# Side-chain swaps in a nanobody against a TNase-like protein

Our target is a bacterial TNase-like domain-containing protein.

Target sequence: MKHVIAFVLLLAVSASAHADFDGRVVKVADGDTVTVLHNREQVRVRLGSIDAPEKRQAFGTRSQQHLSALVFGRTVRVVEDGKDRYGRTIGVLHVQGVNVNREMVRAGMAWAYTDYLNDRLMPVLEIQARVSGTGLWADPHPVAPWQFRRNEAAARRAKKAQN

Starting nanobody, numbered sequentially along the chain: EVQLLESGGGEVQPGGSLRLSCAASGFTFSSYWMHWYRQAPGKQREWVSTILEDGATYYAESVKGRFTISRDNAKNTLYLQMSSLRAEDTAVYYCARLDEKTYQSLVWGQGTLVTVKP

Predicted starting complex, target first:
């Protein structure tokens, strides 16, 4: 006779003001990519608003090591800002009141990346690091990671054309 | 020709206040991010504060709560209101604008000296 109305409770979703989650950093791939363990799920997180030197690029290892010192093995808060075309979560990491994305730029361990509408302080932090010669800015002629990637792609195309 | 002319520096006692001004000319002032930097004797220039074209403001942690950046676009003038001044605030203060061609370097003024007596 009377059937259950209670199944609505199983479908109820509490609205949250932000898509935040906490998790432990279990991997630091490079200076702008980590893996966060959240509810037994491994979530790849790309640090938003920054671009770190590639692992094969000059300063890439130091950038990765700096991020690792900040977050590896620690619980971070991830503020989600969508996904990239590779399915990685784009996010801002916070640990003990520190905005890790900003710290990477302030310390000269990453470049500010074009999407400063989400964090318009990023270009200011990069300029400060440049003026001070901090981190990668101790090099008088650093190559941006996006330019490094373009150079690598052009080399691959030239090699393919030879074959 | 882009010009940035700082003024308002001087000597002040600890805990005192000063207001710095930067008169800008030779560019569309309202469209640019504007900055204050400072350089203490024997040290590198350090960032103090930034104000964006839309009025958003940012501060170095060492000055947050004591300094206020503002702009008057009608007068093409940038301001830094400094209060609760300390000996470590002694420096030459520079007004700066982003270089419009590179967006990775700054165009600098001549500076104005602020001395906080110990």
């Amino acid at each position: 006779m009377k059937h259950v109305i209670a199944f609505v409770l199983l479908l109820a979703v509490s609205a949250s003001a932000h898509a935040d989650f906490d998790g432990r950093v279990v991997k630091v791939a490079d200076g702008d990519t980590v893996t966060v363990l959240h509810n037994r799920e491994q979530v790849r997180v790309r640090l938003g608003s920054i671009d770190a030197p590639e692992k094969r690029q000059a300063f890439g290892t130091r950038s990765q090591q700096h991020l690792s010192a900040l977050v590896f093995g620690r619980t971070v808060r991830v503020v989600e800002d969508g996904k990239d075309r590779y399915g990685r979560t784009i996010g801002v990491l916070h640990v003990q009141g520190v905005n890790v994305n900003r710290e990477m730029v302030r310390a000269g361990m990453a470049w500010a990346y074009t999407d400063y509408l989400n964090d318009r302080l990023m270009p200011v932090l990069e300029i400060q690091a440049r003026v001070s010669g901090t981190g990668l800015w101790a090099d008088p002629h650093p190559v941006a990671p996006w330019q490094f990637r373009r150079n690598e792609a052009a080399a691959r195309r030239a090699k393919k054309a030879q074959n | 020709e882009v010009q940035l002319l700082e003024s308002g520096g001087g000597e002040v006692q600890p805990g005192g206040s000063l207001r710095l001004s930067c008169a800008a000319s030779g560019f569309t002032f309202s469209s640019y991010w504007m900055h204050w930097y400072r350089q203490a004797p024997g040290k590198q220039r350090e960032w103090v504060s930034t104000i964006l074209e839309d009025g958003a403001t940012y501060y170095a942690e060492s000055v947050k709560g004591r300094f206020t950046i503002s702009r008057d676009n009608a007068k093409n003038t940038l301001y830094l209101q400094m209060s609760s001044l300390r000996a470590e605030d002694t420096a030459v203060y520079y007004c700066a604008r982003l270089d419009e061609k590179t967006y990775q370097s700054l165009v600098w003024g001549q500076g104005t000296l602020v001395t906080v007596k110990p």

Every structure and binding outcome here is a computational estimate, and none has been measured.

## CDR2 and its neighbouring loops

We begin with two swaps in the nanobody, E53Y in CDR2 and L106M in CDR3, and the pair scores below the starting design. An acid becomes an aromatic, and a leucine becomes a more flexible methionine. Neither design is placed reliably on the target, so contacts cannot tell us why.

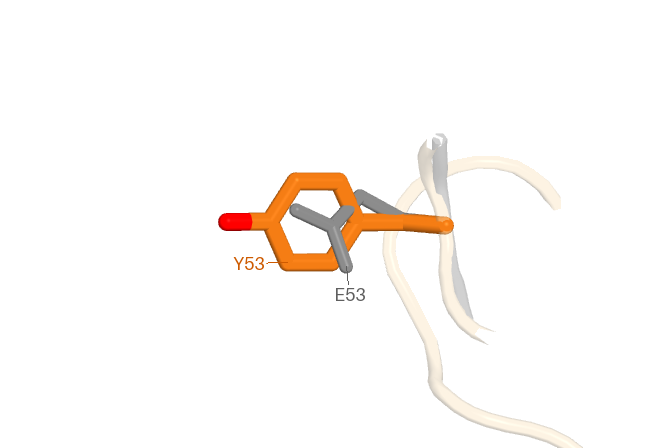
E53Y, with the old binder laid onto the new pose: old side chains are gray, new ones orange and target residues blue, though none is near enough to draw here. These views use one predicted model apiece and draw its polar contacts as dashes; the description keeps to bonds found in a majority of the models.

Back on the starting design, we take T50R and Y58V, both in CDR2. Predicted binding is weaker. A long, charged side chain comes in and a ring goes out, but the pose stays uncertain and we cannot blame either swap alone.

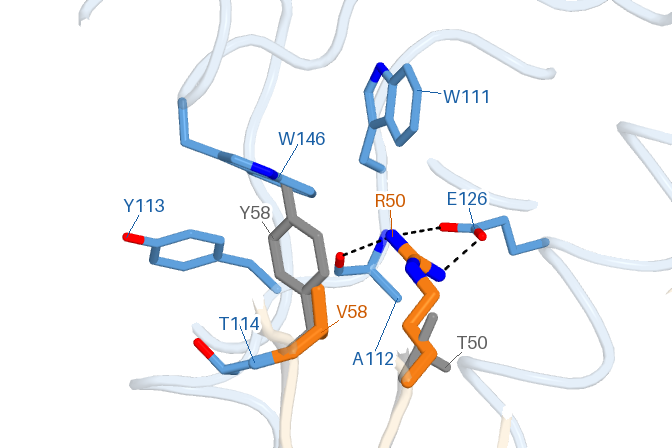
T50R and Y58V, with the old binder laid onto the new pose, near target Trp111, Tyr113, Glu126 and Trp146.

Next come W33E in CDR1 and L52E in CDR2, which together are expected to hurt. Two hydrophobic side chains turn acidic, perhaps removing surface that could be buried, though we still have no dependable pose to check.

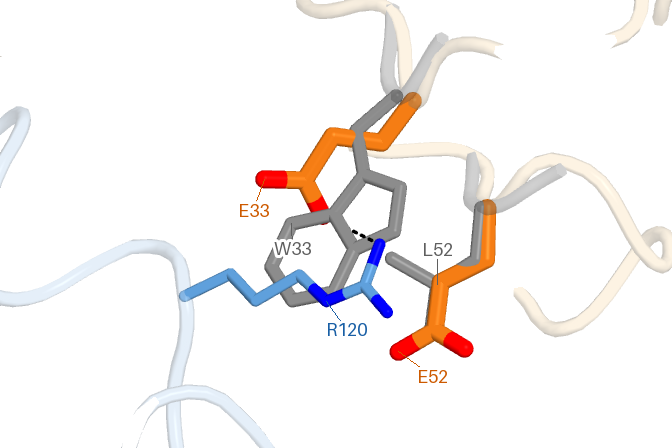
W33E and L52E near target Arg120, with the old binder laid onto the new pose.

Now take Y58F alone, in CDR2. Predicted binding is far stronger. With just a hydroxyl removed, the nanobody settles into a well-defined pose, its Phe58 resting against target Arg120 and Leu121. A plain ring probably suits the leucine and the arginine's hydrocarbon stem better than a polar-tipped one. This becomes the running best.

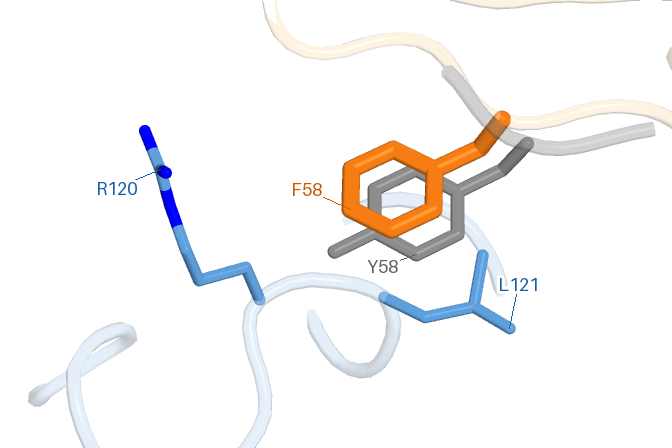
Y58F beside target Arg120 and Leu121.

## CDR3 and CDR1

In CDR3, Y103A scores far below the running best. The nanobody's Tyr103 lies against Pro123 in a target helix, and with alanine there the whole pose becomes uncertain. That suggests the ring is an anchor, so we keep it.

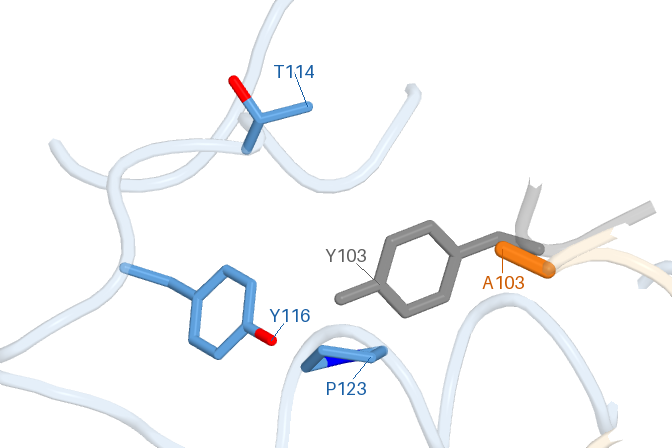
Y103A with target Thr114, Tyr116 and Pro123.

Our next step is L98S, in the same loop, and its predicted effect is positive. Leucine presses on target Ile127, whereas serine only grazes it. Meanwhile, the nanobody's Trp33 gains a contact with target Val124, so the smaller residue may let nearby loops seat differently. We carry Ser98 forward with Phe58.

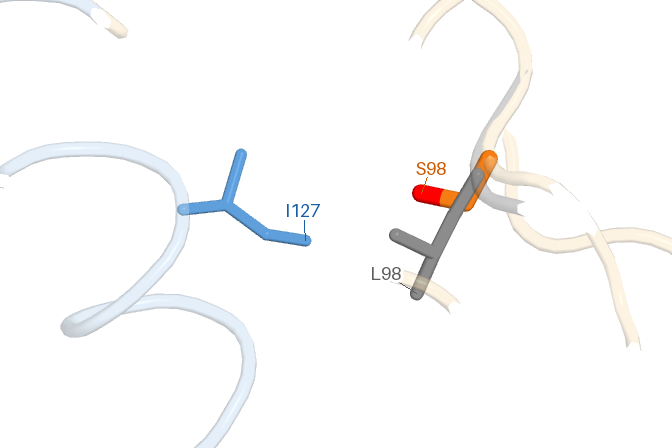
L98S next to target Ile127.

Over in CDR1, W33Y is predicted to diminish binding sharply. Tryptophan spans target Pro123 and Val124, but tyrosine reaches only the proline, and the nanobody's Phe58 also loses target Arg120. The broad double ring seems to support packing beyond its own site.

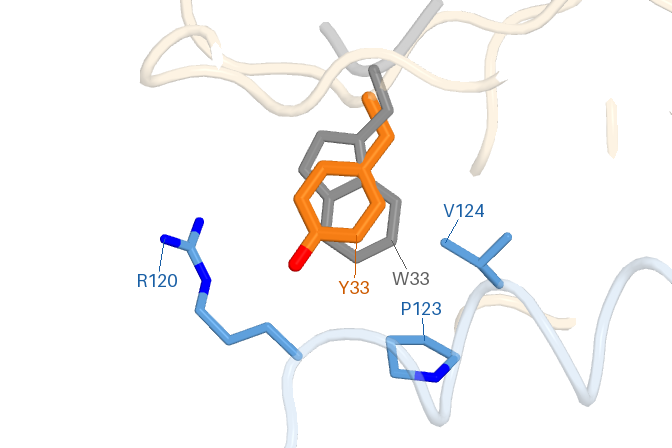
W33Y with target Arg120, Pro123 and Val124.

One position earlier, Y32S scores about level with the running best. Neither residue keeps a lasting contact with the target, which may be why this ring is dispensable. The swap is not carried forward.

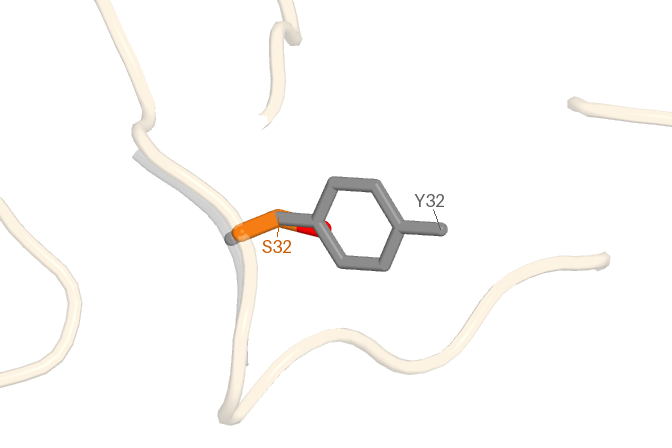
Y32S, with no target residue close enough to draw.

Returning to CDR3, we try S105D, and predicted binding hardly changes. The serine has no regular partner on the target, and the new negative charge finds none either. The running best stays as it is.

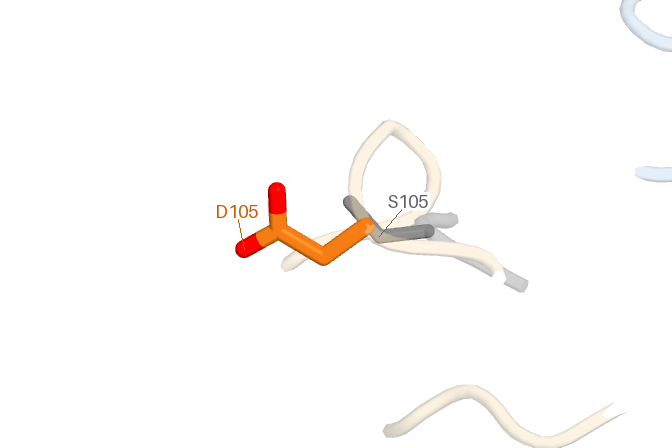
S105D, with no target residue within drawing distance.

What about S98R, also in CDR3? The predicted effect is strongly negative. Serine just brushes target Ile127, and with arginine there is no longer a trustworthy pose. Since serine outdoes both leucine and arginine, I infer that space is tight, and that a bulky charge beside an isoleucine is especially unwelcome.

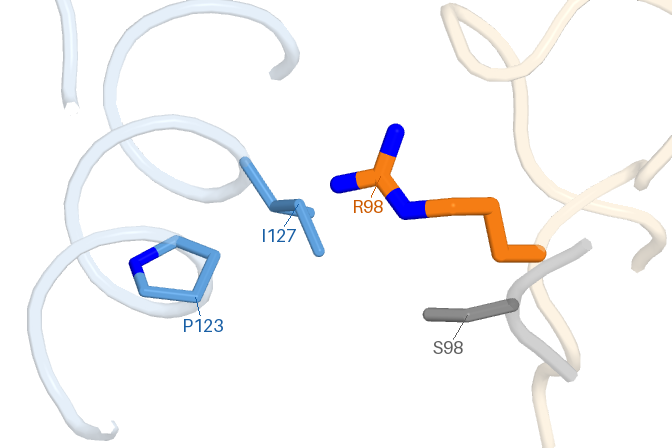
S98R near target Pro123 and Ile127, with the variant laid onto the earlier design's pose.

Further along CDR3, Q104N is expected to make little difference. The amide side chain shortens by one carbon, and both versions merely skim target Arg130. Little seems to depend on that reach, and Gln104 stays.

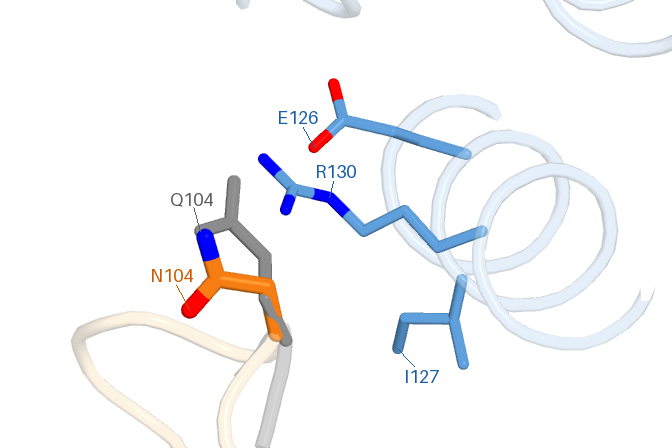
Q104N with target Glu126, Ile127 and Arg130.

## The CDR2 and CDR3 surfaces

This step pairs E53D in CDR2 with Y103W in CDR3, and it scores below the running best. The shorter acid keeps the salt bridge to target Arg120. Tryptophan keeps tyrosine's contacts with target Thr114, Pro123 and Ile127 and adds Glu126, but the nanobody's Trp33 loses target Val124. A local gain may be disturbing the fit elsewhere, though we cannot separate the two swaps.

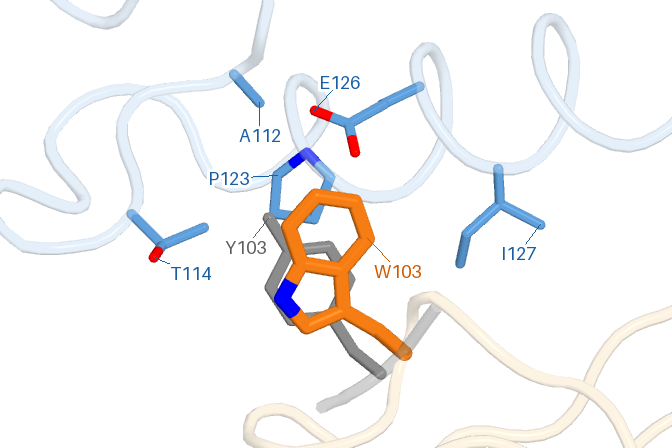
Y103W among target Thr114, Pro123, Glu126 and Ile127.

With F58Y we restore the original CDR2 residue, and predicted binding is weaker. Tyrosine holds on to target Leu121 but loses Arg120, while the nanobody's framework Arg45 picks up target Val131. The hydroxyl again appears to be a liability, so Phe58 remains.

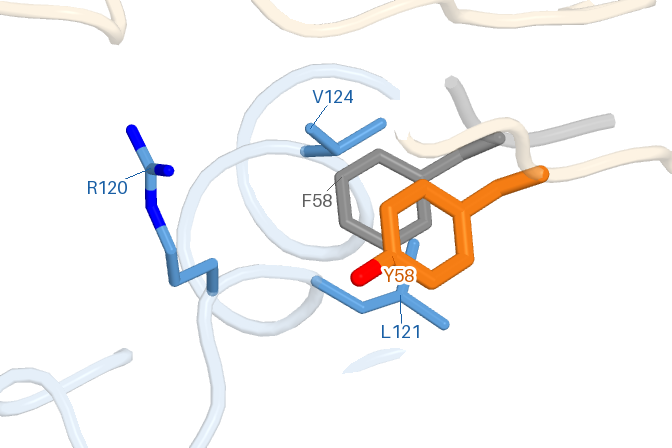
F58Y with target Arg120, Leu121 and Val124.

Now we combine D54L in CDR2 with Y103P in CDR3. The pair is expected to hurt. Leucine cannot make the salt bridge that aspartate forms with target Arg120. Proline still meets target Pro123 and Ile127, but gives up Thr114 and constrains the backbone. Either swap could account for the decline.

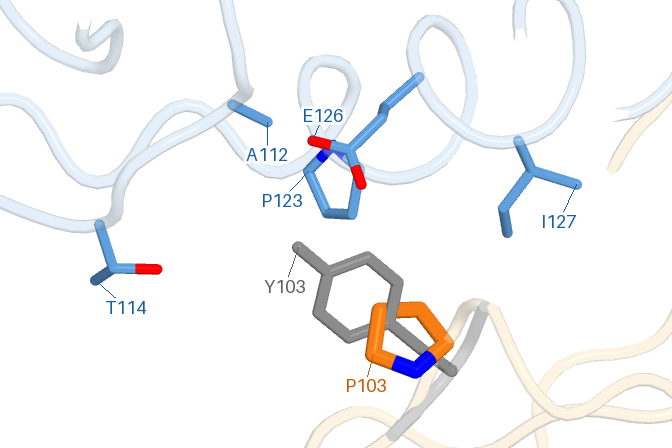
Y103P among target Thr114, Pro123, Glu126 and Ile127.

Next we put T102N and S105D together in CDR3, and they are predicted to boost binding. Neither position engages the target steadily, before or after. Elsewhere, the nanobody's framework Gln44 and Arg45 come to rest on target Ser132 and Val131, respectively, and its Tyr103 gains a hydrogen bond to target Glu126, although its Trp33 lets go of target Val124.

The effect looks indirect, perhaps through the shape of the loop. S105D alone changes little, so T102N appears to matter, by itself or in partnership with it. Both swaps join the running best.

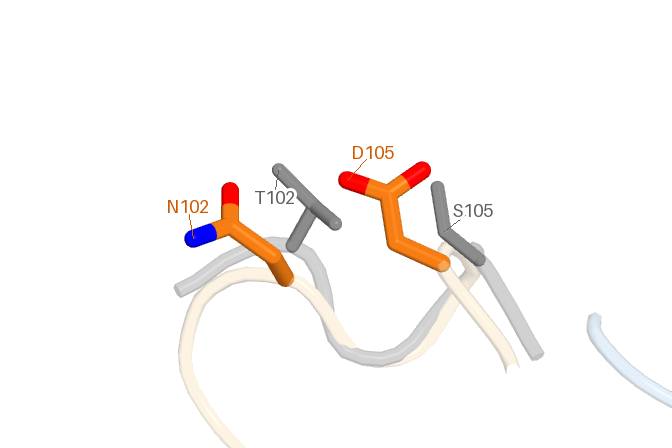
T102N and S105D, with no target residue near enough to show.

In CDR2, we then try F58I, which scores far below the running best. Phenylalanine by now covers target Arg120, Leu121 and Val124, while isoleucine retains only Leu121. Being hydrophobic is apparently not enough: this site seems to need the flat breadth of a ring, without tyrosine's hydroxyl.

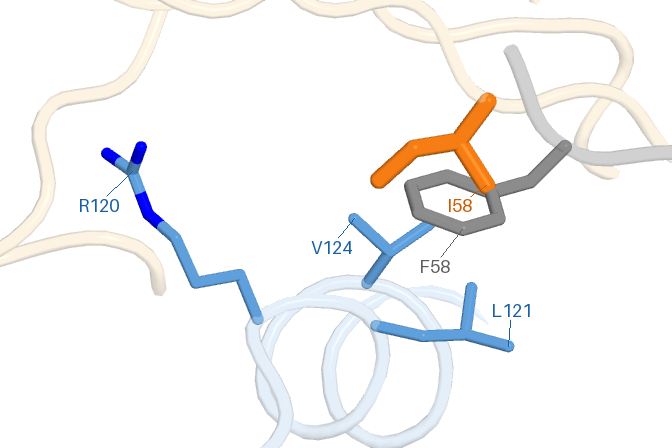
F58I beside target Arg120, Leu121 and Val124.

## The interface as a whole

The overall best design carries Y58F, L98S, T102N and S105D. Its interface is modelled with confidence, and its predicted binding is far stronger than the starting design's.

Here is its sequence: EVQLLESGGGEVQPGGSLRLSCAASGFTFSSYWMHWYRQAPGKQREWVSTILEDGATFYAESVKGRFTISRDNAKNTLYLQMSSLRAEDTAVYYCARSDEKNYQDLVWGQGTLVTVKP

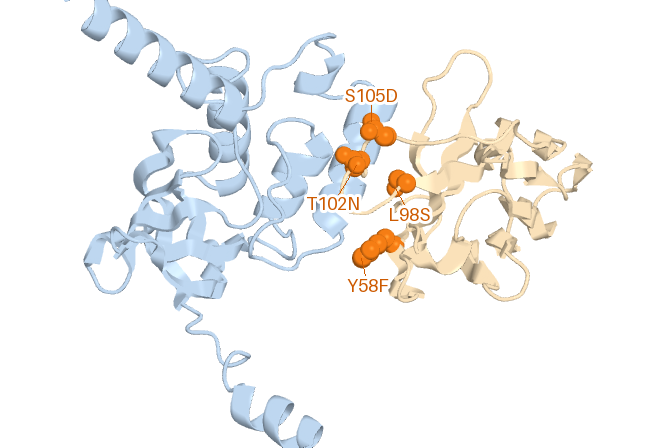
The whole final complex, with the target pale blue, the nanobody pale orange and the side chains that differ from the start as orange spheres.

So what does this target want from a binder? The predictions favor aromatic side chains along the target stretch from Arg120 to Ile127. On the nanobody, that means phenylalanine at 58 against target Arg120, Leu121 and Val124, and tryptophan at 33 over target Pro123. It also means tyrosine at 103, lying on target Pro123 and Ile127 and hydrogen bonding to Glu126.

Around those rings, the nanobody's Glu53, Asp54 and Glu100 form modelled salt bridges with target Arg120, and its framework Tyr37, Arg45, Trp47 and Trp108 cover the target helix at Val124, Gln128 and Val131. Those acids and large side chains look worth keeping, though no step isolates their contributions.

The predictions also favor a small residue at nanobody position 98, and asparagine at 102 together with aspartate at 105, while tolerating the swaps tried at 32 and 104. They advise against shrinking the aromatics at 33 and 103, putting a bulky side chain at 98, and giving position 58 a hydroxyl or taking away its ring.